Scientist: The site on this target, a putative PIN-family toxin from a Poribacteria bacterium, mixes greasy leucines with charged and polar side chains on its helices and loops. How does a nanobody cover the greasy parts without stranding the charges?

The target's sequence is MNEPEQRQQIYRATLDTNVFVRAIIQTDNLANELIRLWRNKYFVLVLPKMVVEELQDVVSRRSFIRKYQYPLTRATHLIDEINQRATIVEIQSSFEFCRDVSDNPLVDCAIQEKVHFLVSYDKDLLDDPELNRNLFEYGVEIIDPLVFLEKLRDAEINTYASNINID

The starting nanobody, numbered sequentially along its chain, is QVKLQESGGGLVQPGESLTLSCAVSVRDFWLYIMGWYRQAPGKQREMVASISLFGFTDYLDSVKGRFTVSRDNTKNTVKLQMNSLKPEDTAIYYCNAHSLSEDDNEDYWGQGTQVTVSS

Modelled complex:
């Protein structure tokens, strides 16, 4: 091993496009902290190819760049990192659980790849009881970025306590 | 709401060290990115060091290797250890707190503490 102590609770998560967009348009927000944690291997990022393509399309638009005033190099750098280091998958089947069909690839990826969390700012995902119940049956929780940050903090504390054998 | 108070500034000779401290009065300190900024006379305020929620740090290139930022979430404090001080480090140093809450998140600043390195 290096470690079978690769930490029993290394979370796997799918992040919605809106998380990456917020991390690009502003560098000192919660979304950016999640990206930093991903870079430092606090969780495994799993994405459907469609989310990467949507992200590139949205953040490359000149009207969007002009509105939010971020350097294009910040966007291209993050997208390059995602392509090089994230787990990017093709969707093999669709469950069609979403009211907005454009969200189905995100949900289908989370189920197919058996992630622990689907992380999004979108209230249409967070506040849909039937969608949440369906995903829970596959072991997937839909949570917002702050809740995910709390999960990661709690996992770090528990991992540290276990490694120093504090009992 | 959020109150920051710096301490530890003073007059030192080149090559000496100082430790700045910032006490922060806030309930959810762990949700703040903390930073140290400085402003010399006639110059713009510049970021010197920052430290994120999980302790990841960033530094101004000219202080890298000489300055170390740290935080203690149980005492709501941030410290800046400044080693090998040079006359060009002379400035007023400000503590900054940036909330990661999405609503009402403004930057909060202390009043500053003077660091003077004699030439």
């Amino acid at each position: 091993m290096n470690e079978p102590e690769q930490r029993q609770q290394i979370y796997r998560a799918t992040l919605d496009t809106n998380v990456f967009v917020r991390a690009i348009i502003q560098t000192d927000n919660l979304a950016n902290e999640l990206i930093r944690l991903w870079r430092n291997k606090y969780f495994v990022l799993v994405l459907p190819k469609m989310v990467v393509e949507e992200l590139q399309d949205v953040v490359s638009r000149r009207s969007f760049i002009r509105k939010y005033q971020y350097p294009l190099t910040r966007a291209t750098h993050l997208i390059d990192e995602i392509n090089q280091r994230a787990t990017i998958v093709e969707i093999q089947s669709s469950f069609e659980f979403c009211r907005d069909v454009s969200d189905n690839p995100l949900v289908d990826c989370a189920i197919q790849e058996k992630v622990h969390f689907l992380v999004s700012y979108d209230k249409d995902l967070l506040d849909d009881p039937e969608l949440n119940r369906n995903l829970f049956e596959y072991g997937v929780e839909i949570i917002d970025p702050l809740v995910f940050l709390e999960k990661l903090r709690d996992a770090e504390i528990n991992t540290y306590a276990s490694n120093i054998n504090i009992d | 709401q959020v109150k920051l108070q710096e301490s530890g500034g003073g007059l030192v000779q080149p090559g000496e060290s100082l430790t700045l401290s910032c006490a922060v009065s806030v309930r959810d300190f762990w949700l703040y990115i903390m930073g140290w900024y400085r402003q010399a006379p006639g110059k713009q305020r510049e970021m010197v060091a920052s430290i994120s929620l999980f302790g990841f740090t960033d530094y101004l290139d000219s202080v890298k290797g000489r300055f170390t930022v740290s935080r203690d979430n149980t005492k709501n404090t941030v410290k800046l250890q400044m080693n090998s001080l040079k006359p060009e480090d002379t400035a007023i140093y400000y503590c900054n707190a940036h909330s990661l809450s999405e609503d009402d998140n403004e930057d909060y600043w202390g009043q500053g503490t003077q660091v003077t390195v004699s030439s």

Colleague: Every structure and every change in binding here is predicted, not measured. Each mutant is made from the best design so far, the reference, and compared with it.

Scientist: What does F54L do in the nanobody's CDR2?

Colleague: It is predicted to weaken binding greatly. F54 lies against the target's L37, Y42, L152, R153 and E156, whereas leucine reaches only L37. Both side chains are hydrophobic, so the ring's size and shape probably matter for spanning this patch.

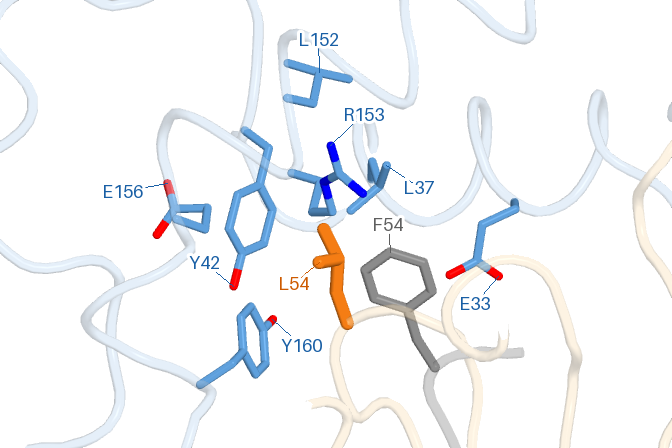
F54L beside target E33, L37, Y42, L152 and R153, with the old side chain gray, the new one orange and target residues blue. Only one of the repeated predictions is pictured each time, with dashes for its possible hydrogen bonds; the discussion ignores those that don't recur across predictions.

Scientist: And L53I in CDR2 with E102L in CDR3?

Colleague: The pair is predicted to weaken binding. Isoleucine still meets target E33 and L149, but the backbone hydrogen bond to E33 goes. Leucine at 102 trades a salt bridge with target R22 for nonpolar contact with L30 and L146, while the binder's H98 shifts its hydrogen bond from the target's D28 backbone to N29. The lost polar pairings may outweigh the gains, though neither mutation can be singled out.

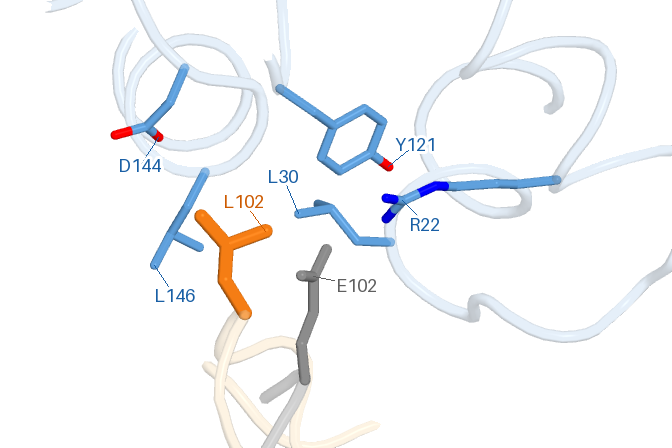
E102L with target R22, L30, Y121 and L146.

Scientist: What about L31I in CDR1?

Colleague: Predicted binding is essentially unchanged, so the reference stays. Leucine rests against target L146, and isoleucine only grazes L146 and L149. That suggests a snug fit here contributes little.

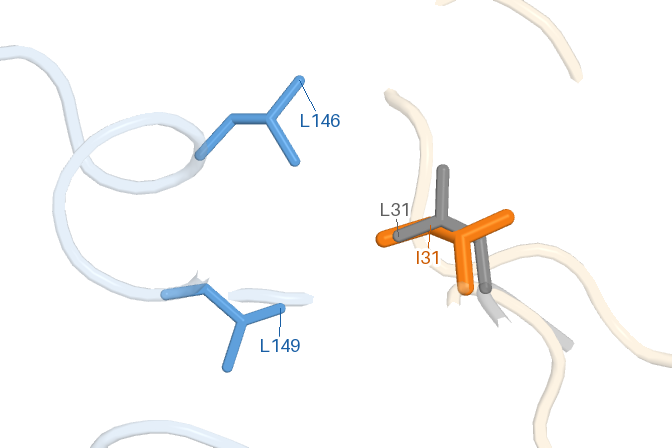
L31I with target L146 and L149.

Scientist: How do S52A and F56E fare together in CDR2?

Colleague: They leave predicted binding about where it was, and neither is kept. Alanine cannot make serine's hydrogen bond to target E33 and touches R36 instead. Glutamate gives up the ring's contacts with target R36, L37 and Y42, but stays against N40 and hydrogen-bonds to it. Gains and losses may cancel on this partly polar surface.

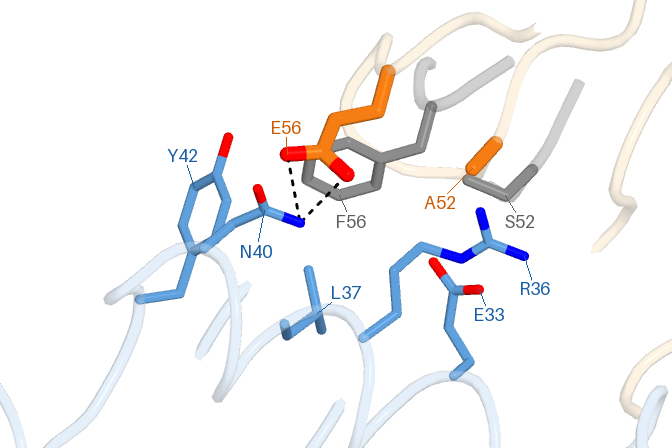
F56E and S52A with target E33, R36, L37, N40 and Y42.

Scientist: Suppose we combine W30E in CDR1 with F54M.

Colleague: That is predicted to weaken binding severely. In the reference, W30 covers target L149, E150 and R153, next to the patch under F54. The mutant cannot be placed reliably on the target, so its contacts are unknown. Removing both aromatic rings plausibly takes away too much buried surface.

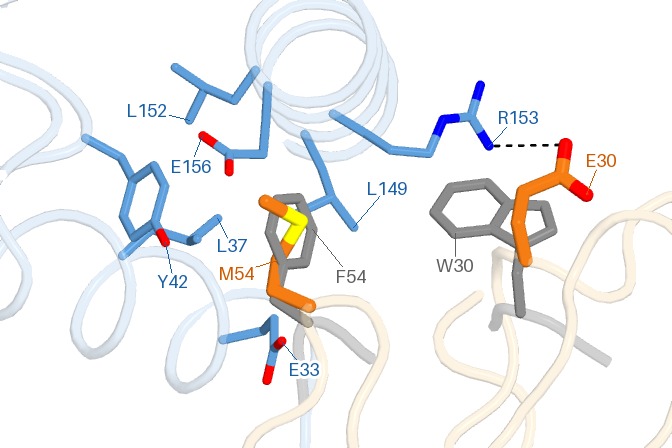
F54M and W30E with target L37, Y42, L149, L152 and R153.

Scientist: What happens with S101R in CDR3?

Colleague: It is predicted to strengthen binding, and it becomes the reference. Neither serine nor arginine makes lasting contact with the target. Elsewhere, the binder's S52 gains a hydrogen bond to target R36, and its F56 loses touch with L37. The contacts don't clearly explain the gain, though arginine might act indirectly by tempering this acidic loop's charge.

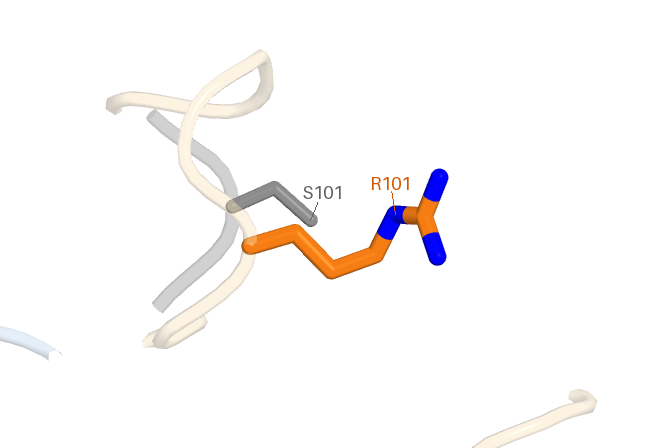
Close-up of S101R, with no target residue near enough to be drawn.

Scientist: On that background, what of F54L with L100E in CDR3?

Colleague: Together they are predicted to weaken binding sharply. The reference has F54 on its helical patch and L100 against target N29, L30 and E33, but the mutant has no dependable bound arrangement. Glutamate near E33 could be repelled. Still, F54L is costly alone, so this says little about position 100.

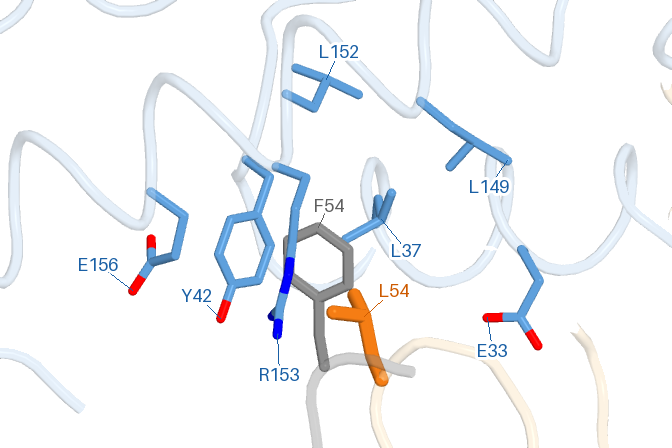
F54L with target E33, L37, Y42, L149, L152 and R153.

Scientist: And two aspartates, W30D and F56D?

Colleague: A large weakening of binding is predicted. W30's contacts are at stake again, along with those of F56 to target R36, N40 and Y42, and how the mutant would sit is uncertain. A short acid cannot cover target L149 as tryptophan does, and it may be repelled by E150. Since the earlier mutant tolerates an acid at 56, I suspect position 30 more, without proof.

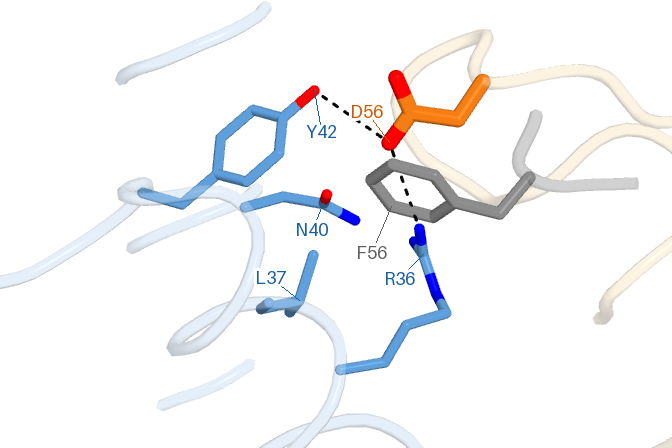
F56D with target R36, L37, N40 and Y42.

Scientist: What does F56L do alongside D103G in CDR3?

Colleague: This mutant is predicted to strengthen binding, so both mutations join S101R in the reference. Leucine keeps target R36 and N40 but lets go of Y42. The binder's F54 now also reaches target L149, while its S52 loses the bond to R36. Position 103 has no persistent target contact before or after. Broader burial of F54 could help, as could a less acidic, more flexible CDR3, but the credit cannot be divided.

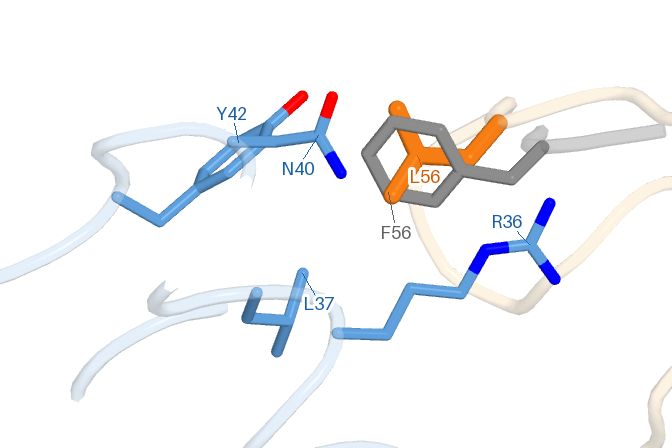
F56L with target R36, L37, N40 and Y42.

Scientist: What if we make L56F together with E102Y?

Colleague: Binding is predicted to weaken substantially. The ring at 56 adds target L37 and Y42, but the binder's F54 slips off L149. E102 has a salt bridge to target R22 and a hydrogen bond to Y121, and tyrosine finds no stable partner in their place. As with leucine there, losing the charge pair is a plausible cost.

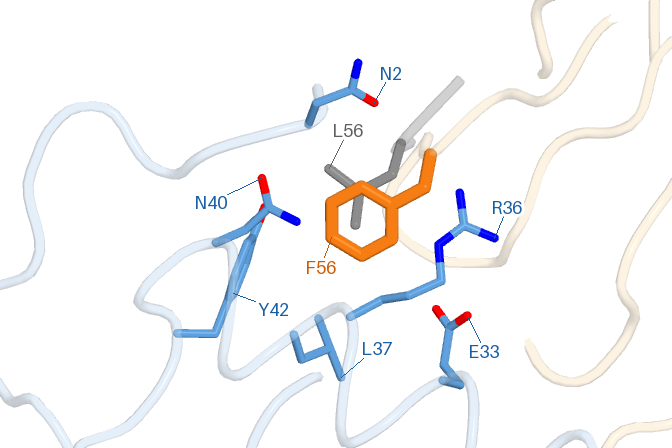
L56F with target E33, R36, L37, N40 and Y42.

Scientist: And L56F with H98N in CDR3?

Colleague: That too is predicted to weaken binding greatly. F56 makes the same added contacts, and F54 again leaves target L149. Histidine leans on target D28 and hydrogen-bonds to its backbone, whereas asparagine bonds to N29 instead. The salt bridge from the binder's E102 to target R22 also disappears. H98 may help position CDR3, although its mutation is not isolated.

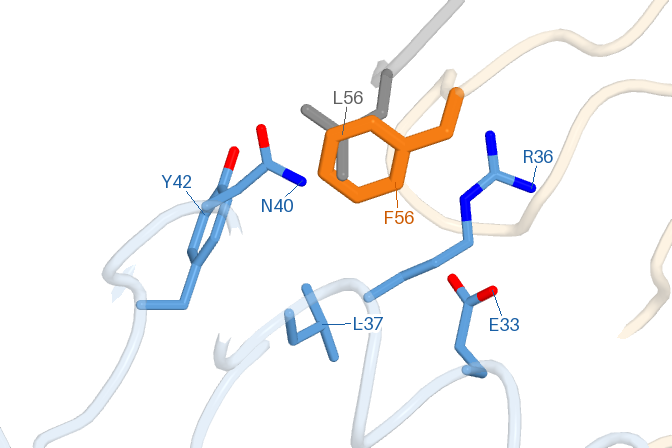
L56F with target R36, L37, N40 and Y42.

Scientist: How about W30S with N105E in CDR3?

Colleague: The prediction is that they weaken binding by a wide margin. Serine hydrogen-bonds to target R153 but gives up tryptophan's broad contact with L149, E150 and R153. N105 only brushes target D28 and N29, and glutamate makes no consistent contact. The binder's L53 also comes away from target E33. A hydrogen bond seems poor payment for a buried ring, though the added negative charge could contribute too.

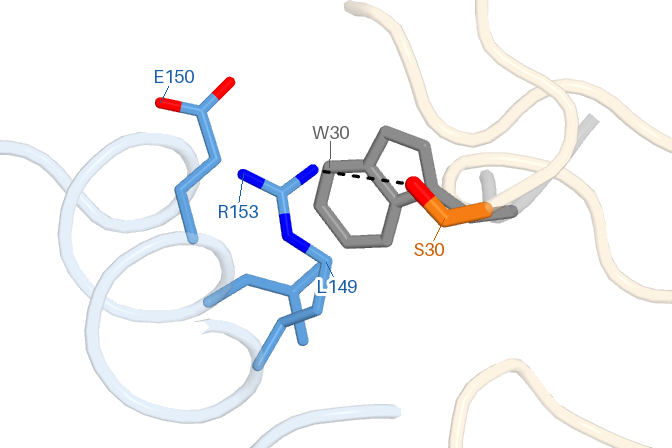
W30S with target L149, E150 and R153.

Scientist: What comes of S52N and L56N?

Colleague: They are predicted to weaken binding considerably. Asparagine at 52 preserves the hydrogen bond to target E33. At 56 it loses leucine's hold on R36 and N40 and only skims Y42. That lost contact may be the cost, or the extra bulk at 52. Polarity alone is an unlikely reason, given the earlier mutant with glutamate at 56.

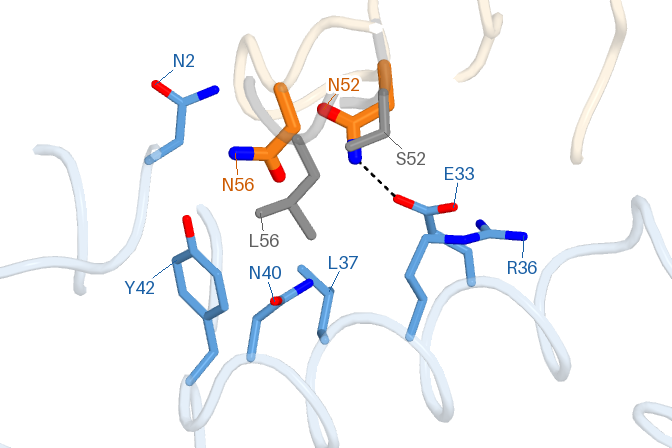
L56N and S52N with target E33, R36, L37, N40 and Y42.

Scientist: And L53P with L56F?

Colleague: The combination is predicted to strengthen binding, and it becomes the reference. Proline keeps contact with target E33 but gives up L149, while F56 adds E33 and L37 to R36 and N40. The binder's F54 leaves target Y42, settles against E33 and makes a backbone hydrogen bond to it, and the binder's I33 meets target D28. Proline restricts the backbone and may hold CDR2 in a suitable shape. L56F also appears in mutants that fare much worse, so its partner mutation evidently matters.

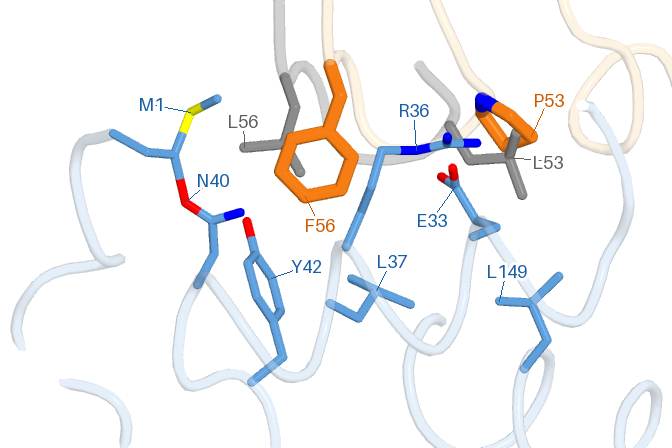
L56F and L53P with target E33, R36, L37, N40, Y42 and L149.

Scientist: What does E106I do in CDR3?

Colleague: It makes no appreciable difference to predicted binding and is not kept. Neither side chain stays in touch with the target. Removing an acid from this loop is apparently not enough in itself.

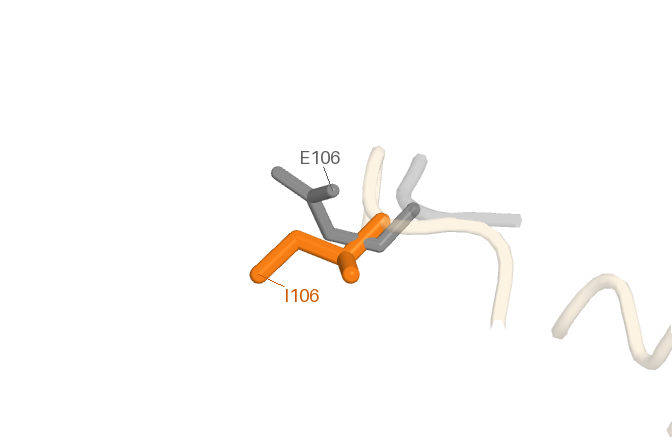
Close-up of E106I, with no target residue within drawing range.

Scientist: Which design is best overall?

Colleague: The current reference, carrying L53P, S101R and D103G, with position 56 back to phenylalanine. It is predicted to bind far more strongly than the start, and its interface is modelled with confidence.

Its sequence is QVKLQESGGGLVQPGESLTLSCAVSVRDFWLYIMGWYRQAPGKQREMVASISPFGFTDYLDSVKGRFTVSRDNTKNTVKLQMNSLKPEDTAIYYCNAHSLREGDNEDYWGQGTQVTVSS

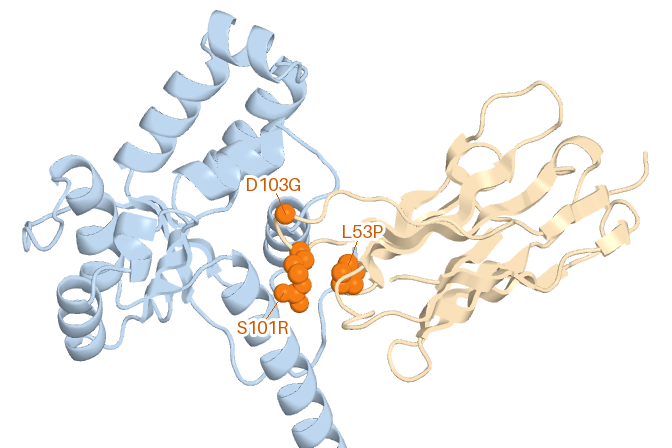
The whole final complex, with the target pale blue, the binder pale orange and the side chains that differ from the start as orange spheres.

Scientist: So what does this target want from a binder?

Colleague: The predictions favor large aromatic side chains on its helices: F54 over target L37, L149, L152 and R153, and W30 over L149, E150 and R153. The evidence is clearest for F54, since W30 changes only in paired mutations. They also favor CDR2 fitted around target E33, with a small residue at 52, proline at 53 and phenylalanine at 56, although 56 accepts other side chains in some combinations.

In CDR3 they favor an acid at 102 for target R22 and Y121, histidine at 98 for D28, and keeping leucine at 100 against L30. Arginine at 101 and glycine at 103 accompany predicted gains without lasting target contact. They argue against shrinking the rings at 30 and 54, replacing them with polar groups, or giving up the salt bridge for extra hydrophobic bulk.